The target was an aspartyl-phosphate phosphatase Spo0E family protein from Clostridiaceae.

Target sequence: MSKQKELKEQIIELRNKMHIIIESKNDLLDYEVLSISQQLDHLLNEYYDVLSHIKNIKNIKKSSLEKFNR

Starting antibody Fv, with each chain numbered sequentially: VH: EVQLQQSGTVLARPGTSVKMSCKASGYTVTKYEIHWVKQRPGQGLEWIGSISPANGNTNYKQKFKGKAKLTAVTSASTAYMEVNSLTNEDSAVYYCTRHSKHDPRPYWGQGTLVTVSA VL: DIQMTQTTSSLSASLGDRVTIGCRASQDLLFEVNWYQQKPDGAVRLLIYYASFLRSGVPSRFSGSGSGTHFSLTISNLEQEDIGTYFCHQNLNSPWTFGSGTKLEIK

Predicted starting complex, target first:
Amino acid sequence: MSKQKELKEQIIELRNKMHIIIESKNDLLDYEVLSISQQLDHLLNEYYDVLSHIKNIKNIKKSSLEKFNR
Amino acid sequence: EVQLQQSGTVLARPGTSVKMSCKASGYTVTKYEIHWVKQRPGQGLEWIGSISPANGNTNYKQKFKGKAKLTAVTSASTAYMEVNSLTNEDSAVYYCTRHSKHDPRPYWGQGTLVTVSA
Amino acid sequence: DIQMTQTTSSLSASLGDRVTIGCRASQDLLFEVNWYQQKPDGAVRLLIYYASFLRSGVPSRFSGSGSGTHFSLTISNLEQEDIGTYFCHQNLNSPWTFGSGTKLEIK
Repeated sequence: MSKQKELKEQIIELRNKMHIIIESKNDLLDYEVLSISQQLDHLLNEYYDVLSHIKNIKNIKKSSLEKFNR
Repeated sequence: EVQLQQSGTVLARPGTSVKMSCKASGYTVTKYEIHWVKQRPGQGLEWIGSISPANGNTNYKQKFKGKAKLTAVTSASTAYMEVNSLTNEDSAVYYCTRHSKHDPRPYWGQGTLVTVSA
Repeated sequence: DIQMTQTTSSLSASLGDRVTIGCRASQDLLFEVNWYQQKPDGAVRLLIYYASFLRSGVPSRFSGSGSGTHFSLTISNLEQEDIGTYFCHQNLNSPWTFGSGTKLEIK
């Protein structure tokens, strides 16, 4: 399972957990909700870092193929 | 229950200013930001900026820097937006909305209609 | 700025129909999309957050799906009260941006 897919699954799981808790509340006073939110921030940052890395690898491979086929 | 009660309709002349309000209730106001959104007649929604009532920090869309001024009085649970140098382009409904990255469920005020005419 | 594109500006449908409204983002948002209903009187309410989570009090005939750059809102068993304009919204980055809206009319 790719790192990207693993991160998406972890984010979905935490969002489901958060959703269950917050839909019973009008206000963010619960430490469990704050903890989940902080974990989500970390995972989201990691997700976009992975996306950026994947983009850079694709651009390098495309550039190499173009040089070879000239 | 979470409520954002906005001030009433304003009829204004070009070149003047308007200050509108957004009174919050039913939650801890210092835990959330207040965002402001503009909608011209028959048009889509355009973000203006945000304010944190906890510390007064603001963030503005570039085109509204110097045009809109966001303030908050935390003891009154009220956020304000002042729009200066009014023109016909400022005729719109202005919404306030509550947001936090820790609570992804925005609540919206009912809107304030501002009409600018000669 | 992140562009949010709703290519359908209006839809006309019959009571009981299933309608789907699409929204595309100019960059990967993962799940960071909200859907709103704006009633003809201007009232705005949240339907769906995080692309697929139904807000409490919203009828279960509303559902959201998608991730990355493609998102959709589906209304099953269309009712008269569903008349209004539907907007997608991203709040991942400043400035917040919205789709141009899809106006839903009932035949």

All structures and binding outcomes described here came from prediction, and none from measurement.

## Round 1: heavy 98, light 29

The first round put aspartate in place of heavy Arg98 and histidine in place of light Leu29. The arginine had hydrogen-bonded to the backbone of target Asn26, and the leucine's backbone to target Tyr48. According to the prediction, the binder became far worse at holding the target, so the starting design remained the baseline. The complex could not be modelled reliably. Aspartate lacks arginine's reach and hydrogen-bond donors, a possible cause, although the histidine may have contributed.

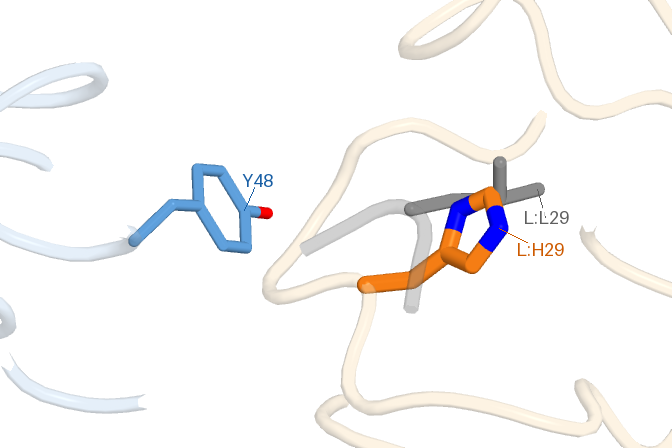
Histidine in place of light Leu29 near target Tyr48, with the old side chain gray, the new one orange and target residues blue. Throughout, dashed lines are the polar contacts of just the one model drawn; the text goes by what most predictions agree on, which may be fewer bonds.

## Round 2: heavy 31, light 53

Glycine went in place of heavy Lys31, which had rested against target Leu29, and tryptophan in place of light Phe53, which had covered target Arg15, Asn16 and His19. The variant was expected to bind more weakly than the baseline and was dropped. Tryptophan covered the same patch, but glycine made no lasting contact, and light Leu30 lost its backbone bond to target Tyr48. Leaving target Leu29 without a neighboring side chain plausibly cost some binding.

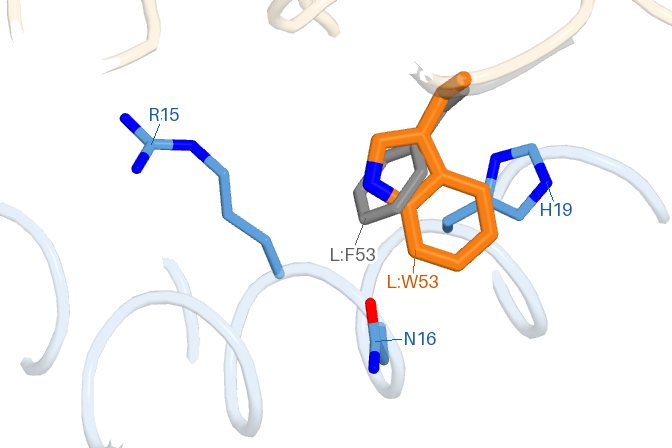
Tryptophan in place of light Phe53, with target Arg15, Asn16 and His19.

## Round 3: heavy 103, light 53

Leucine was tried in place of heavy Asp103, a neighbor of target Leu28, with asparagine in place of light Phe53 over target Arg15, Asn16 and His19. The pair hurt predicted binding and was not kept. Leucine met target Ile22 and Val33, while asparagine held only His19, with a hydrogen bond. Heavy Thr28 also stopped bonding to target Asp27. Without a ring, light 53 may have covered too little of the helix.

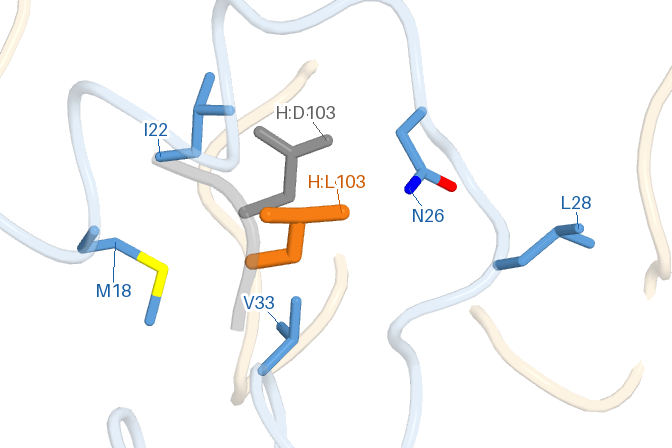
Leucine in place of heavy Asp103, with target Met18, Ile22, Asn26, Leu28 and Val33.

## Round 4: heavy 27, light 30

This round placed leucine in place of heavy Tyr27, which had only grazed target Asn26 and Asp27, and phenylalanine in place of light Leu30. Leu30 had nestled among target Lys8, Ile11 and Tyr47, its backbone bonded to Tyr48. The variant lost predicted affinity, and the baseline stood. No dependable model of the complex emerged, so the cause stayed uncertain, though a rigid ring may have fitted poorly where leucine had sat.

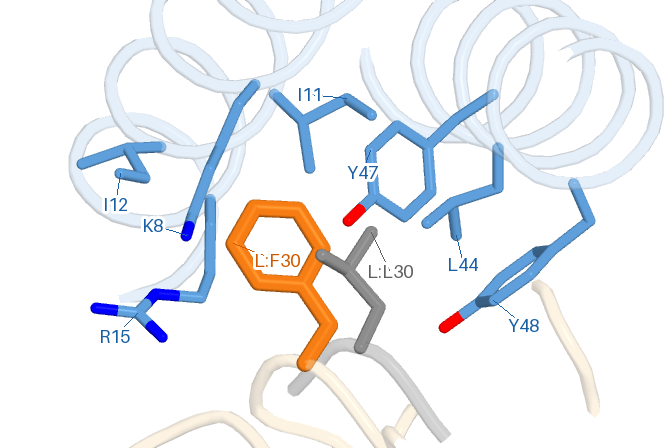
Phenylalanine in place of light Leu30, with target Lys8, Ile11, Tyr47, Tyr48 and nearby residues.

## Round 5: heavy 98, light 32

Aspartate in place of heavy Arg98, the partner of the target's Asn26 backbone, was now paired with proline in place of light Glu32, which had formed a salt bridge with target Arg15. Given these mutations, the model expected diminished binding, and neither was adopted. Neither new residue held a steady contact, and heavy Thr28 and His102 lost contacts with target Asp27 and Ser37, respectively. Removing polar anchors from both chains probably loosened the interface.

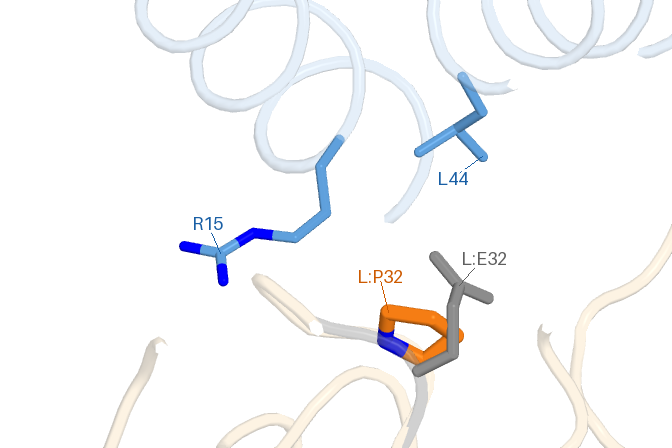
Proline in place of light Glu32, with target Arg15 and Leu44.

## Round 6: heavy 28 and 100

The heavy chain received aspartate in place of Thr28, which had hydrogen-bonded to target Asp27, and leucine in place of Ser100, which had brushed target Leu28. By the prediction, the binder held the target better, and this variant became the baseline. The binder shifted on the target. Heavy Asp28 made no lasting contact, but heavy Leu100 met target Leu34, heavy Tyr32 reached target Leu29, and heavy His102 exchanged target Leu34 for Leu40 and lost its hydrogen bond to Ser37. Added nonpolar contact may have outweighed the lost bonds, though neither mutation was tested alone.

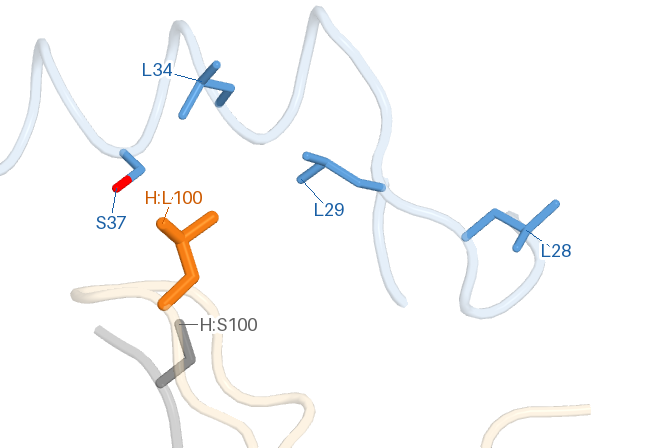
Leucine in place of heavy Ser100, with target Leu28, Leu29, Leu34 and Ser37.

## Round 7: light 28 and 49

The light chain took glycine in place of Asp28 and threonine in place of Tyr49. Asp28 had touched target Leu51 and bonded through its backbone to target Tyr48; Tyr49 had lain against target Ile22 and hydrogen-bonded to His19 and Glu23. Predicted binding was much weaker than that of the baseline, which was retained. The binder's placement became uncertain. Glycine may have slackened its loop, while threonine was probably too short to reach the tyrosine's partners.

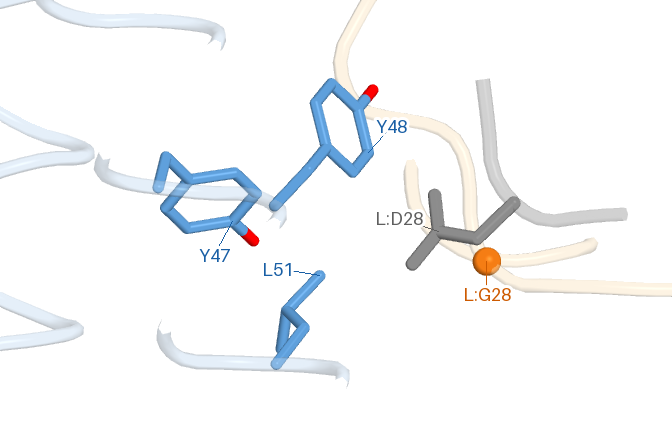
Glycine in place of light Asp28, with target Tyr47, Tyr48 and Leu51.

## Round 8: heavy 31, light 50

Next came aspartate in place of heavy Lys31, beside target Leu29, and alanine in place of light Tyr50, which had leaned on target Arg15 and Met18. Together they helped predicted binding, and both entered the baseline. Aspartate kept the contact with target Leu29, and alanine kept only Arg15. Heavy Leu100 moved from target Leu34 to Leu29, while light Phe31 and Tyr49 lost touch with target Arg15 and Ile22, respectively. The contacts did not explain the gain.

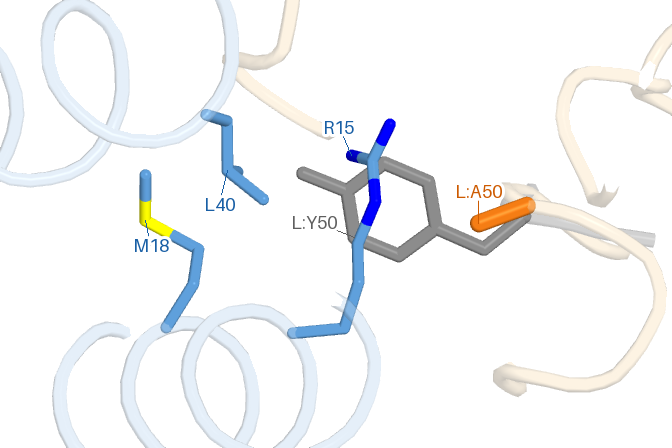
Alanine in place of light Tyr50, with target Arg15, Met18 and Leu40.

## Round 9: heavy 107, light 53

Asparagine went in place of heavy Tyr107, which had touched and hydrogen-bonded to target Asp27, and tryptophan again in place of light Phe53, over target Arg15, Asn16 and His19. The variant roughly kept its predicted affinity, and the baseline was unchanged. Asparagine lost hold of target Asp27, whereas tryptophan extended its patch to Ile12. A loss and a gain may have cancelled, or both may have mattered little.

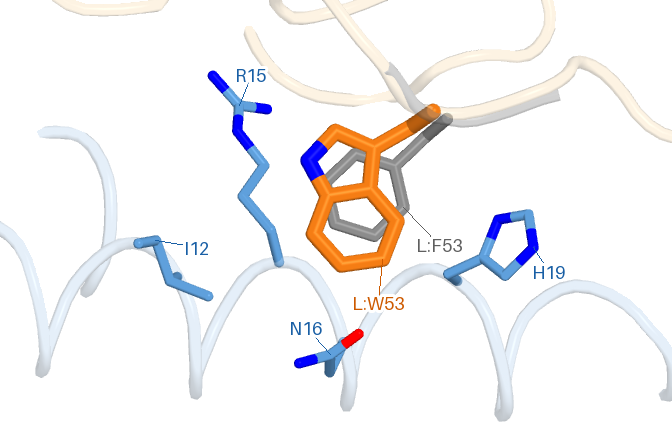
Tryptophan in place of light Phe53, with target Ile12, Arg15, Asn16 and His19.

## Round 10: heavy 105, light 92

Asparagine was introduced in place of heavy Arg105, and isoleucine in place of light Leu92. The arginine had lain along target Ile22 and Asp27 and bonded to the backbone of target Leu28; the leucine had touched target Tyr48. With these mutations, the model expected sharply diminished binding, and they were discarded. Asparagine bonded to target Asp27 but missed Ile22 and Leu28. Isoleucine still met target Tyr48, yet light Asp28 and Leu30 lost their backbone bonds to it. Both arginine's reach and leucine's shape may have mattered.

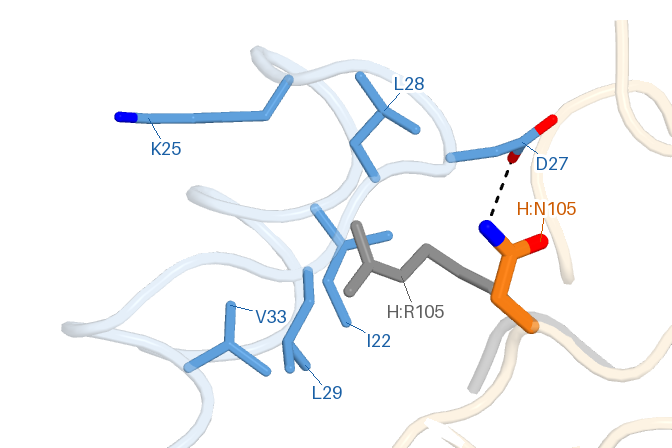
Asparagine in place of heavy Arg105, with target Ile22, Asp27, Leu28 and nearby residues.

## Round 11: heavy 103, light 32

Serine stood in place of heavy Asp103, by now only skimming target Leu29, Val33 and Ser37, and tryptophan in place of light Glu32, which had paired with target Arg15 and touched Leu44. The prediction made this binder far worse at holding the target, and it was set aside. Serine had no steady partner. Tryptophan met target Ile11 and Leu44 but forfeited the salt bridge, and light Leu29 and Leu30 lost their backbone bonds to target Tyr48. As with proline earlier, the missing negative charge was a likely liability.

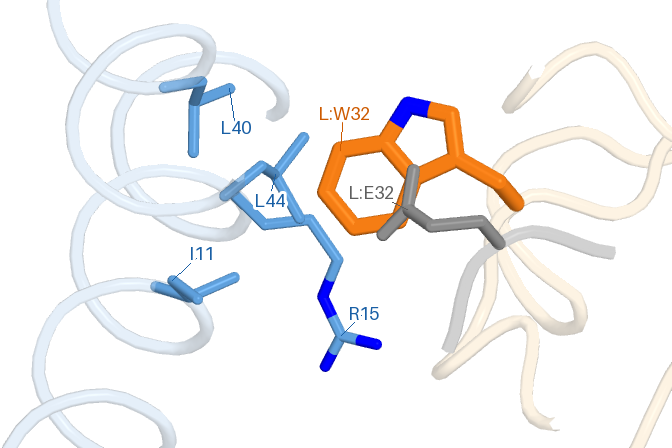
Tryptophan in place of light Glu32, with target Ile11, Arg15, Leu40 and Leu44.

## Round 12: heavy 31, light 49

The mutations were serine in place of heavy Asp31, against target Leu29, and phenylalanine in place of light Tyr49, which had hydrogen-bonded to target His19. The variant was predicted to bind more weakly than the baseline and went no further. Serine still touched target Leu29, but phenylalanine hardly reached His19. Since phenylalanine is tyrosine without its hydroxyl, the lost hydrogen bond offered a simple explanation, although serine could have shared the cost.

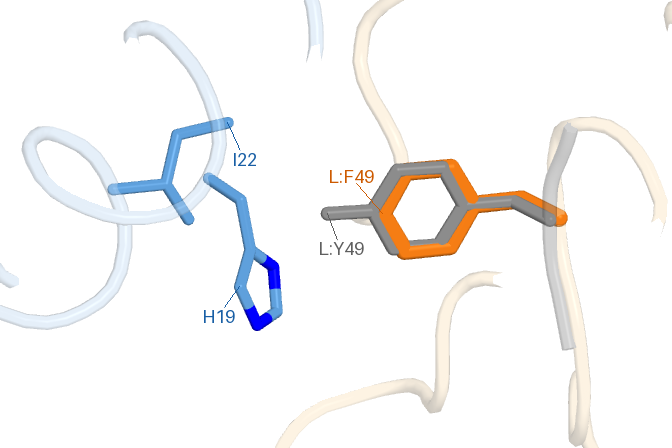
Phenylalanine in place of light Tyr49, with target His19 and Ile22.

## Round 13: heavy 105, light 92

Asparagine in place of heavy Arg105, which had spanned target Ile22, Asp27 and Leu28, returned with glycine in place of light Leu92, the neighbor of target Tyr48. This combination badly hurt predicted binding, leaving the baseline as it was. No trustworthy arrangement of the complex was found. The repeated loss cast suspicion on the asparagine, but light Leu92 had also changed each time, so their effects could not be separated.

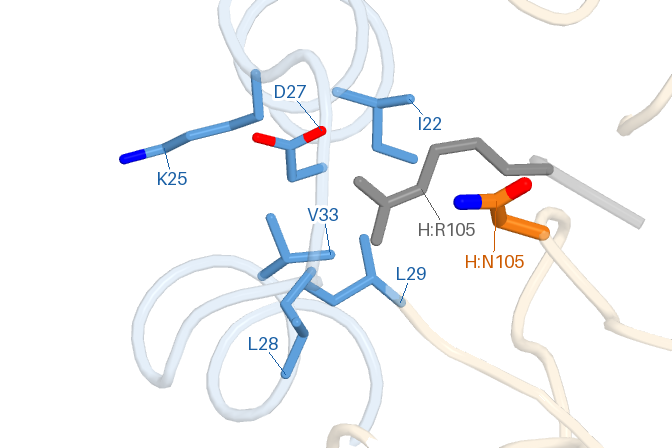
Asparagine in place of heavy Arg105, with target Ile22, Asp27, Leu28 and nearby residues.

## Round 14: heavy 99, light 53

Serine was put in place of heavy His99, which had no steady partner on the target, and histidine in place of light Phe53, over target Arg15, Asn16 and His19. The variant gained predicted affinity and became the baseline. Histidine preserved the patch and added a hydrogen bond to target Asn16, while light Tyr49 regained target Ile22. A polar ring seemed well suited to this polar surface, though serine, still out of contact, may have helped indirectly.

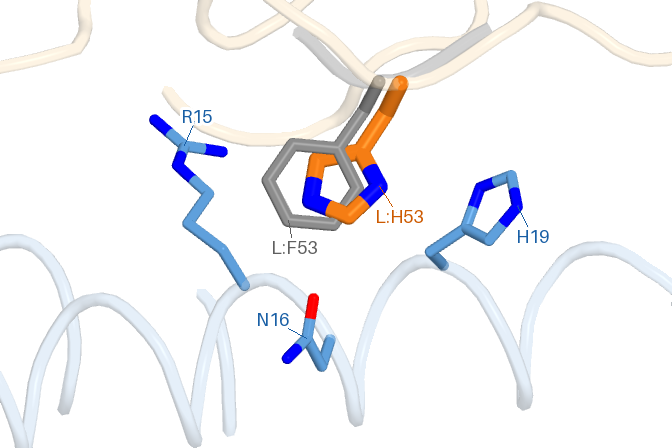
Histidine in place of light Phe53, with target Arg15, Asn16 and His19.

## Round 15: heavy 31 and 32

The heavy chain carried serine in place of Asp31 and valine in place of Tyr32, both of which had rested on target Leu29. For this pair, the model expected greatly diminished binding, and the baseline was kept. Valine still touched target Leu29, but serine only grazed it and Leu34. Heavy Pro104, Arg105 and Tyr107 lost contacts with target Met18, Val33 and Asp27, respectively, although heavy Lys101 and His102 gained backbone bonds. The smaller side chains may have unsettled the neighboring CDR-H3 loop.

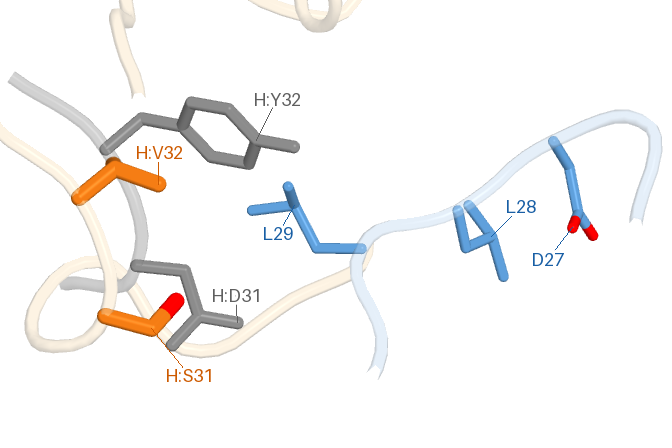
Valine in place of heavy Tyr32 and serine in place of heavy Asp31, with target Asp27, Leu28 and Leu29.

## The design and its target

The best design came from round 14, with a confidently modelled interface and far better predicted binding than the start. It carried heavy Asp28, Asp31, Ser99 and Leu100, and light Ala50 and His53.

Final sequence: VH: EVQLQQSGTVLARPGTSVKMSCKASGYDVTDYEIHWVKQRPGQGLEWIGSISPANGNTNYKQKFKGKAKLTAVTSASTAYMEVNSLTNEDSAVYYCTRSLKHDPRPYWGQGTLVTVSA VL: DIQMTQTTSSLSASLGDRVTIGCRASQDLLFEVNWYQQKPDGAVRLLIYAASHLRSGVPSRFSGSGSGTHFSLTISNLEQEDIGTYFCHQNLNSPWTFGSGTKLEIK

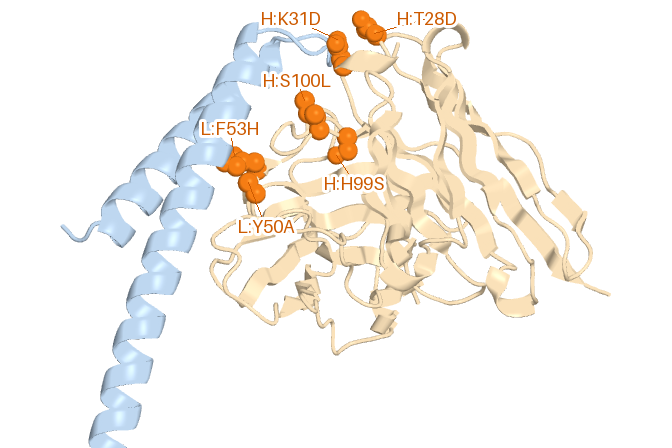
The whole final complex, with the target pale blue, the binder pale orange and side chains that differ from the start as orange spheres.

On the target's helices, the predictions favored an acid at light 32 facing Arg15, a hydroxyl-bearing ring at light 49 for His19, and a polar ring at light 53 over Asn16, with alanine sufficient at light 50. Heavy Lys101 and His102 supplied polar partners for target Asp41. Target Tyr48 was held by the backbone of light 28 to 30 and by light Leu92, while light Leu30 fitted against target Ile11 and Tyr47.

At the target's loop, the favored design surrounded Leu29 with heavy Asp31, Tyr32 and Leu100, and reached the backbone of target Asp27 and Leu28 with the long arginines at heavy 98 and 105. Because mutations came in pairs, each preference remained an inference. The predictions argued against shortening those arginines, shrinking heavy Tyr32, removing the charge at light 32 or the hydroxyl at light 49, and disturbing the backbone bonds to target Tyr48.